Substitutions in a minibinder against a PIN domain-containing protein

The target was a PIN domain-containing protein.

Target sequence: MAAYFFDSYAFFEIIGGNKNYLPFSKNVGIITTKLNLLELHHGLFKIYGKEIADKYYDQYVLFAIEIDDDIFKKASALKAVLKKKKLSYVDCIGYIAALSRGVKFLTGDKQFQGLENVEFVK

Starting binder sequence: NNETEQEQKERGAEQARKMYKKVQPELEQERKEVEESGKGSEEELEDIGEKLAALAYFLELFEQDLKQ

In silico complex, binder last:
């Protein structure tokens, strides 16, 4: 069974019913971080309110991995290298987490097109 | 995820090497163009140098994982 790192974009698209994400909505392993889920919660909270935001956070938090010092250091270096792309700290941390776990980074954010180790789905 | 910790480290380092091999020459070419233009600022050259140092450190972090 294939596993992917789900960034916040991927969760929003799955919840919003984007059919291009159907292959990723079941029978795949999910890896993410609480920082990505914080972004998800905030976005859902603004649109749908606390009940829906809490529901999905609680559903996905079981797949969140810990962010250790090594991931933070690598993410900081990556952000400096890719400064022109203007990736957020959360983006860089998620990308590094994917690399560290040997899984592809699943996103539809165009900022990631052309980077290694990305499963791009829009 | 059934992959061993060592296999994860190896895969991470391989991806870091790919990024280094792609990005390092692009930064060196950018630095050369700034220097040859005669219009580059000291701040611009310093920024490129910082990116090169960050890239080297990025690769070092992944390489260190393999030696543990």
């Amino acid at each position: 069974m294939a596993a992917y790192f789900f960034d916040s974009y991927a969760f929003f698209e799955i919840i919003g019913g984007n059919k291009n994400y159907l292959p990723f909505s079941k029978n795949v392993g999910i890896i993410t971080t609480k920082l990505n889920l914080l972004e998800l919660h905030h976005g859902l909270f603004k649109i749908y309110g606390k009940e829906i935001a809490d529901k999905y956070y609680d559903q996905y938090v079981l797949f969140a991995i810990e962010i250790d010092d090594d991931i933070f250091k690598k993410a900081s270096a990556l952000k400096a290298v890719l400064k022109k792309k203007k990736l957020s700290y959360v983006d860089c941390i998620g990308y590094i987490a994917a690399l560290s776990r040997g899984v592809k980074f699943l996103t539809g954010d165009k900022q990631f097109q052309g980077l290694e180790n990305v499963e791009f789905v829009k | 995820n059934n992959e061993t910790e060592q296999e994860q480290k190896e895969r991470g380092a391989e991806q870091a090497r790919k990024m280094y091999k792609k990005v390092q020459p692009e930064l060196e070419q950018e630095r050369k163009e700034v220097e040859e233009s005669g219009k580059g600022s000291e701040e611009e050259l310093e920024d490129i140098g910082e990116k090169l140092a960050a890239l080297a450190y990025f690769l070092e972090l992944f390489e260190q994982d393999l030696k543990q």

All structures and binding outcomes described here came from computational predictions, and none was measured.

1. The first round tested p.Phe62Met in the binder's second helix, and predicted binding strength was lower than for the starting design. Phe62 had rested against the target's Lys74, Ile96 and Leu99, whereas the variant could not be placed reliably on the target. Methionine is also hydrophobic, so the shape and rigidity of the ring may have mattered.

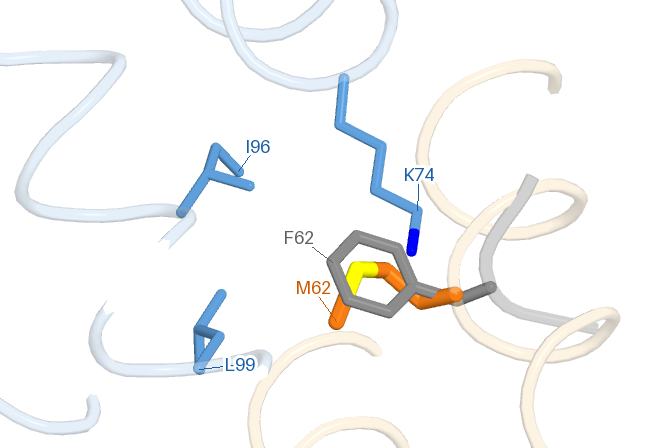
The p.Phe62Met site, with the old side chain in gray, the new one in orange, and target Lys74, Ile96 and Leu99 in blue. Dashes in these pictures mark polar contacts in a single prediction; the text counts only contacts that most of the models share.

2. For p.Leu61Glu, the computed consequence for complex formation was a loss. Leu61, also in the second helix, had lain along the target's Lys73 and Lys74. Glutamate might seem a natural partner for lysines, but no dependable model of the complex emerged. Much of a lysine side chain is hydrocarbon, which probably suited leucine better.

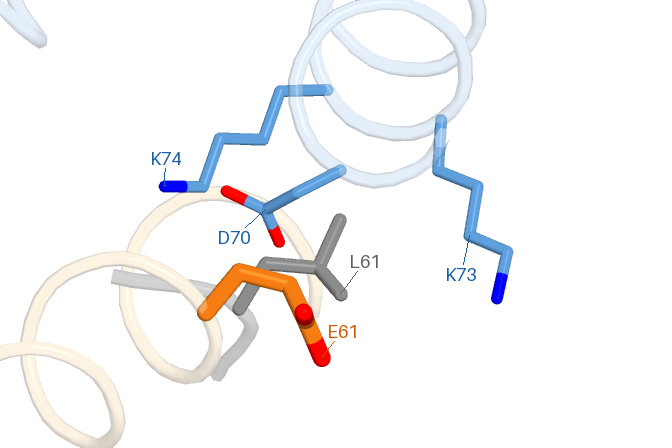
Binder substitution p.Leu61Glu beside target Asp70, Lys73 and Lys74.

3. The p.Phe58Gly variant was predicted to lose a great deal of affinity. Phe58 had reached from the second helix to a hydrophobic patch formed by the target's Ala77, Leu78 and Ile96, and without it the binding arrangement was uncertain. Glycine presumably left that patch uncovered, and its flexibility may also have loosened the helix.

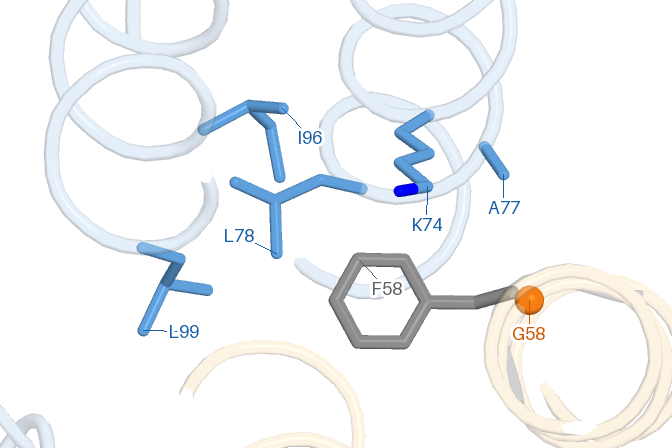
The p.Phe58Gly variant laid onto the earlier design's pose, with target Lys74, Ala77, Leu78, Ile96 and Leu99.

4. Bearing p.Val23Met in its first helix, the binder was expected to bind with about the same strength. Val23 had only grazed the target's Val81, while the longer methionine settled against both Val81 and Leu82. The added contact brought no evident benefit, and valine was retained.

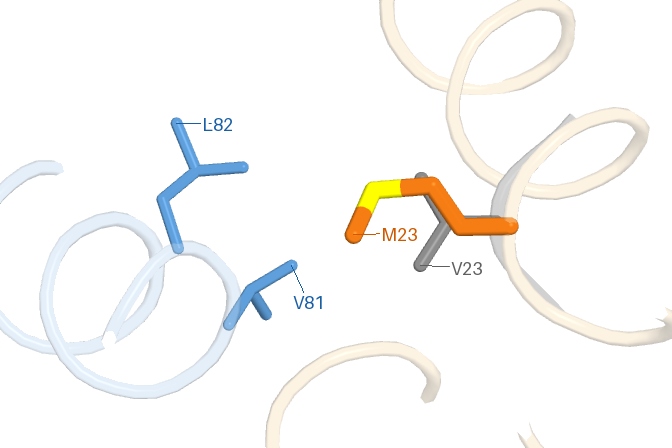
Binder substitution p.Val23Met near target Val81 and Leu82.

5. Predicted binding strength for p.Leu55Val was lower than for the best design so far, still the starting sequence. Leu55, in the second helix, had leaned on the target's Val81, and the variant gave no trustworthy binding geometry. Valine is shorter and less favorable in helices, so lost reach or lost stability could have been responsible.

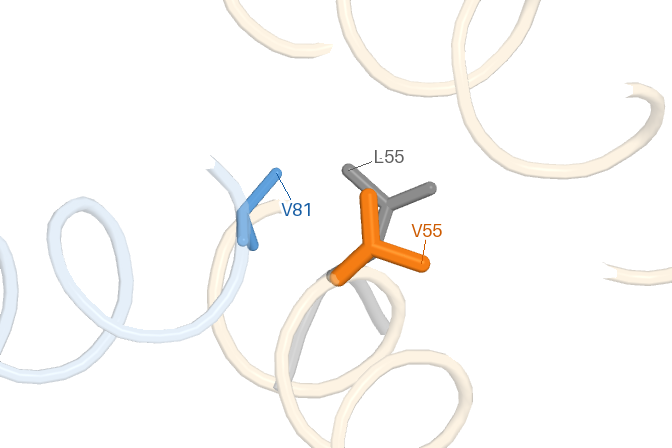
Binder substitution p.Leu55Val opposite target Val81.

6. The paired substitutions p.Asp47His/p.Phe62Tyr made little difference to computed complex formation. In the second helix, His47 gave up the salt bridge from Asp47 to the target's Lys83, and Tyr62 stayed against target Lys74 but left Ile96 and Leu99. The binder's Phe58 also met target Lys74, and its Arg11 moved a hydrogen bond from the backbone of target Gly102 to that of Leu99. An aromatic replacement at position 62 thus seemed tolerable, although neither substitution was tested alone. The pair was not kept.

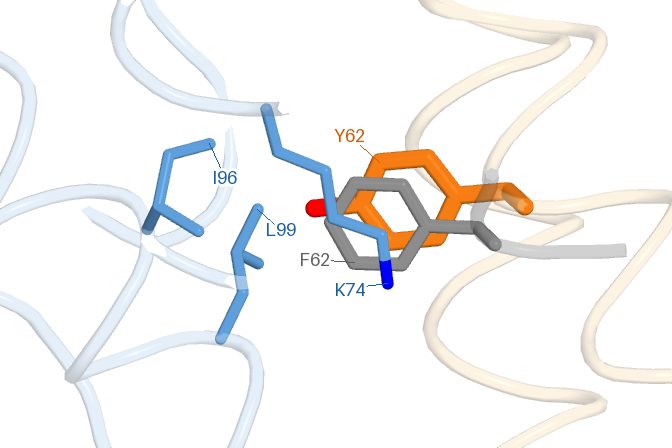
Binder substitution p.Phe62Tyr with target Lys74, Ile96 and Leu99.

7. The p.Lys22Arg variant showed a large gain in predicted affinity. Lys22, in the first helix, had donated a hydrogen bond to the backbone of the target's Gly114; arginine instead formed a salt bridge with Glu116 in the same loop. The binder's Met19 came against that glutamate as its Lys18 withdrew, and its Gln15 gained a hydrogen bond to the backbone of target Asn117. Arginine's broad guanidinium group pairs well with a carboxylate, which plausibly anchored this helix to the loop. This became the best design so far.

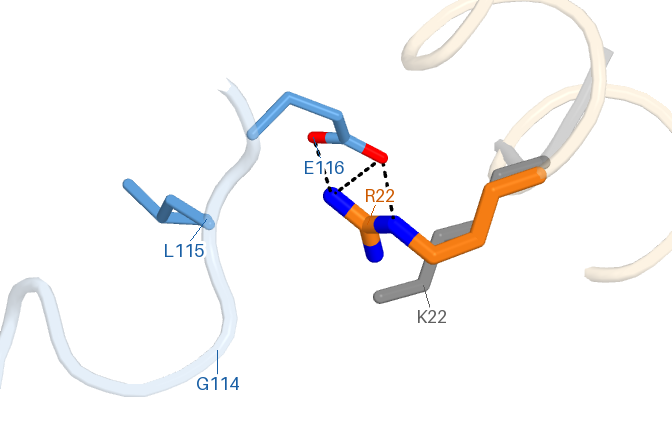
Binder substitution p.Lys22Arg beside target Gly114, Leu115 and Glu116.

8. With p.Phe62Glu, the binder was modelled as binding less strongly. Glu62 made a salt bridge with the target's Lys74 but lacked the ring's contacts with Ile96 and Leu99, and the binder's Phe58 shifted from target Ala77 and Leu78 toward Lys74. Tyrosine had lost the same ring contacts without an overall penalty, so that loss alone was an incomplete explanation. Taken together, the replacements suggested a preference for an aromatic side chain, and Phe62 stayed.

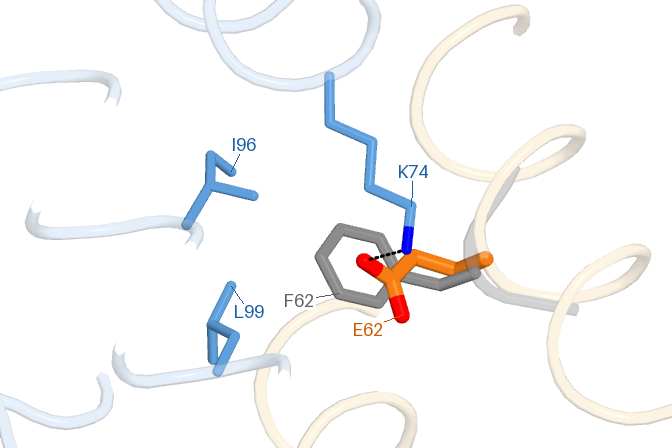
Binder substitution p.Phe62Glu facing target Lys74, Ile96 and Leu99.

9. Computed binding strength for p.Lys39Glu was about level with the best design so far. This position lay in a binder loop, where neither side chain made lasting contact with the target. That probably explained why even a charge reversal mattered so little, and the substitution was set aside.

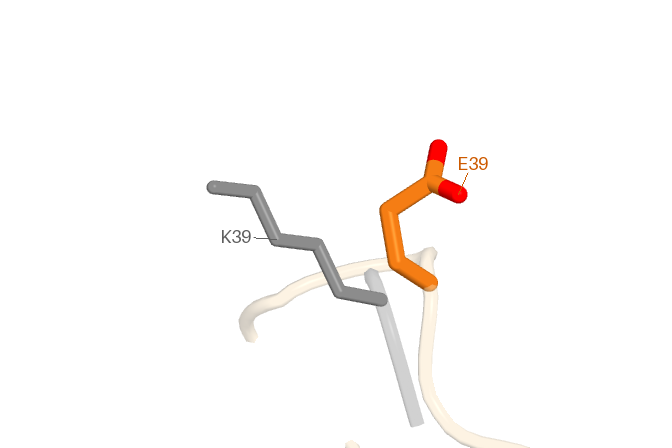
Binder substitution p.Lys39Glu, with no target residue close enough to be drawn.

10. For p.Lys51Gln, the predicted effect on complex formation was a gain. Lys51, in the second helix, had touched the target's Lys83 while sitting near the like charge of Lys84. Glutamine preserved the Lys83 contact and added a hydrogen bond to the backbone of target Val81, and the binder's Ala54 came against target Ala80. A neutral amide likely relieved repulsion while still offering a hydrogen-bond donor. The substitution was carried forward with Arg22.

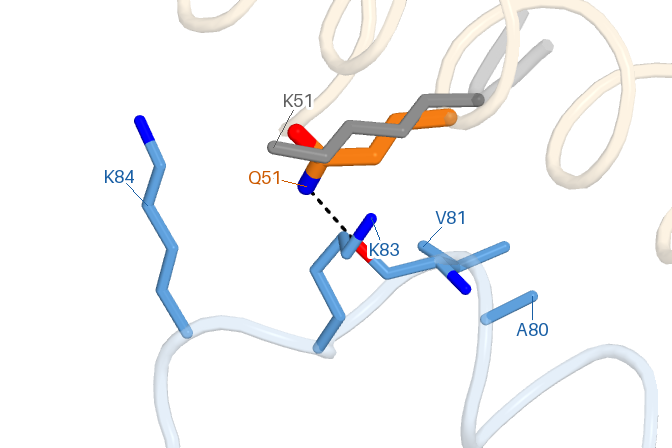
Binder substitution p.Lys51Gln among target Ala80, Val81, Lys83 and Lys84.

11. The p.Arg11Phe variant gained affinity in the predictions. Arg11, in the first helix, had touched the target's Gly102 and hydrogen-bonded to its backbone. Phenylalanine could not make that bond, but lay against both Gly102 and Asn117. Elsewhere, the binder's Gln8 gained a hydrogen bond to the backbone of target Arg101, its Gln15 lost the one to target Asn117, and its Phe62 parted from target Ile96. Glycine leaves the backbone exposed, and covering it with a flat ring may have outweighed the losses. Phe11 joined the best design so far.

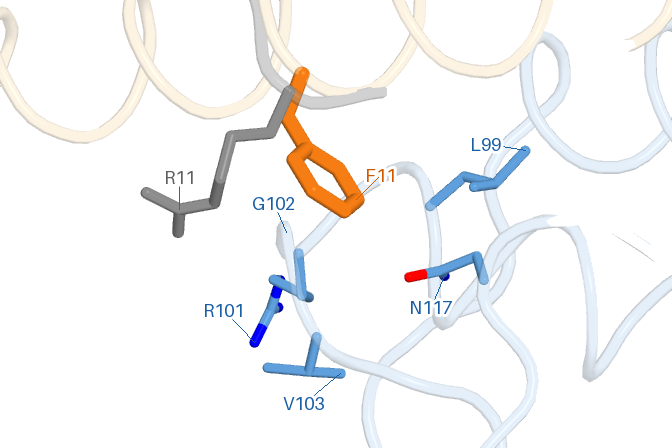
Binder substitution p.Arg11Phe with target Leu99, Arg101, Gly102, Val103 and Asn117.

12. Carrying p.Gly12Tyr, the binder was expected to bind far less strongly. Gly12, in the first helix, had scarcely reached the target's Leu99, whereas tyrosine pressed against Leu99 and Ser100. The binder's Glu50 gained a salt bridge with target Lys83, but its Gln8 lost the hydrogen bond to target Arg101 and its Leu61 left target Lys73. Such scattered changes suggested that the bulky ring had wedged into a tight space and displaced the binder. Glycine was retained.

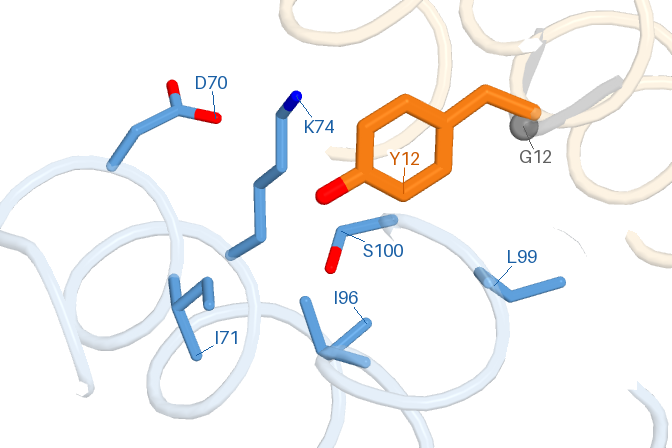
Binder substitution p.Gly12Tyr with target residues including Lys74, Ile96, Leu99 and Ser100.

13. Modelled binding strength for p.Gln15Lys roughly matched that of the best design so far. In the first helix, lysine lay against the target's Leu99 and Asn117 as glutamine had, and the binder's Phe11 picked up a contact with that leucine. The new charge apparently found no partner, and the substitution was not adopted.

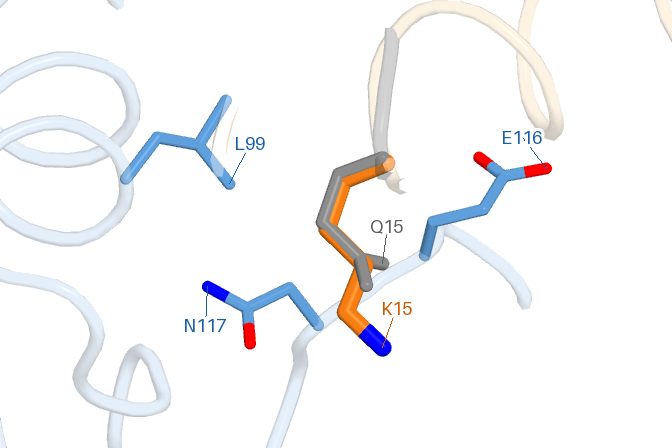
Binder substitution p.Gln15Lys near target Leu99, Glu116 and Asn117.

14. At the same position, p.Gln15Met made no appreciable difference to predicted complex formation. Methionine maintained the contacts with target Leu99 and Asn117, while the binder's Glu50 formed a salt bridge with target Lys83. Since polar, charged and hydrophobic residues fared alike, a long, flexible side chain seemed sufficient here. Gln15 remained.

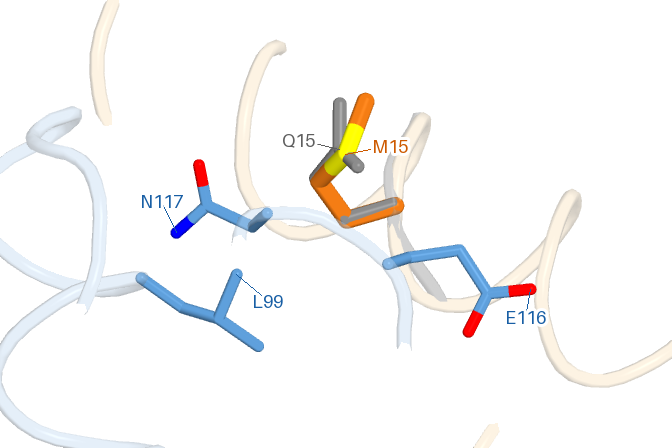
Binder substitution p.Gln15Met alongside target Leu99, Glu116 and Asn117.

15. The p.Gln8Arg variant roughly kept its computed affinity. From the first helix, arginine still touched the target's Arg101, but it lacked glutamine's hydrogen bond to that residue's backbone and brought like charges together. The contacts did not explain why this carried no clear cost. The substitution was left out.

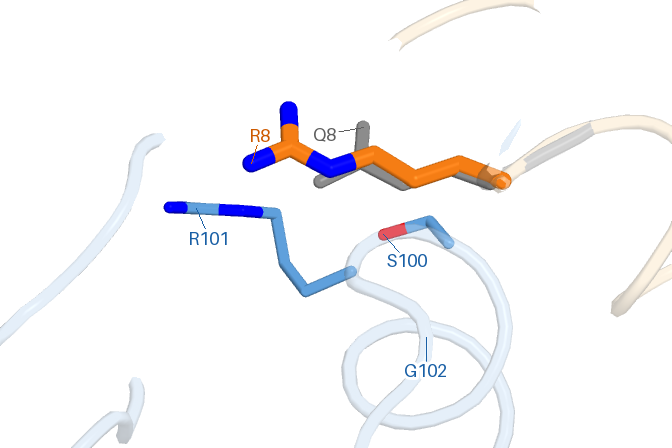
Binder substitution p.Gln8Arg beside target Ser100, Arg101 and Gly102.

16. Bearing p.Glu3Met/p.Phe58Leu, the binder was predicted to bind more strongly. Glu3, in the N-terminal loop, had made no persistent contact, whereas methionine reached the target's Gly102. Leu58 held on to target Ala77 and Leu78 and exchanged Ile96 for Lys74. The binder's Phe62 regained target Ile96, and its Gln8 lost the hydrogen bond to target Arg101. Leucine appeared to supply the hydrophobic cover that glycine could not, but the gain could not be assigned to either substitution alone. Both were kept.

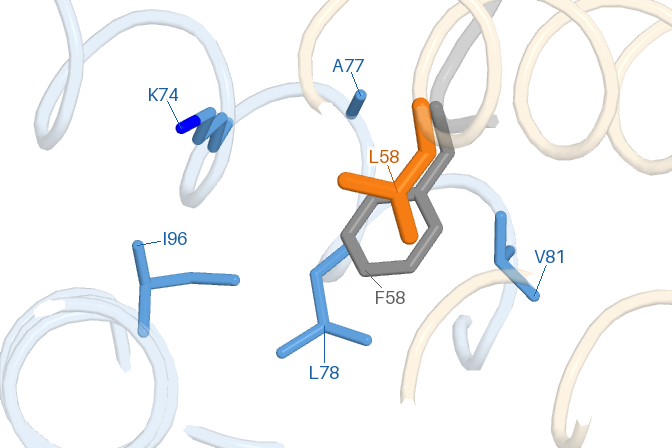
Binder substitution p.Phe58Leu with target Lys74, Ala77, Leu78, Val81 and Ile96.

The best design overall came from round 16 and carried p.Glu3Met/p.Arg11Phe/p.Lys22Arg/p.Lys51Gln/p.Phe58Leu. Its predicted binding was far stronger than that of the starting design, and its interface was modelled with confidence.

Final binder sequence: NNMTEQEQKEFGAEQARKMYKRVQPELEQERKEVEESGKGSEEELEDIGEQLAALAYLLELFEQDLKQ

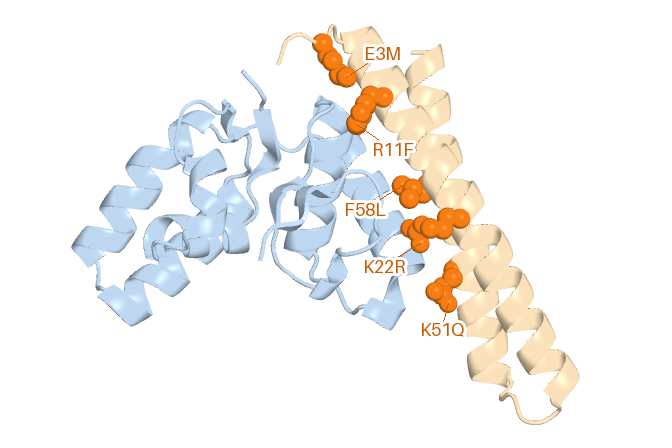
The whole final complex, with the target in pale blue, the binder in pale orange and the side chains that differ from the start as orange spheres.

Against this target, the predictions favored a hydrophobic face on the binder's second helix, covering the target's Ala77, Leu78, Val81, Ile96 and Leu99 and lying along its Lys73 and Lys74. That meant leucine at binder positions 55 and 61, a substantial hydrophobic residue such as leucine or phenylalanine at 58, and an aromatic ring at 62. Near the target's Lys83 and Lys84, neutral glutamine was preferred to lysine at binder position 51. In the final model, the binder's Asp47 and Glu50 paired with the first of those lysines and its Glu30 with the second.

On the first helix, the predictions favored arginine at position 22 to pair with target Glu116, and phenylalanine at 11 to cover target Gly102 and Asn117. The binder's Met19 lay against target Leu78, Tyr95 and Glu116 but was never varied, and its Met3 was supported only in combination with Leu58. Binder positions 8, 15, 23 and 39 tolerated the replacements tried. The choices most clearly disfavored were glycine at 58 and bulky tyrosine at 12, followed by valine at 55, methionine at 62, and glutamate at 61 or 62, even with target lysines close by.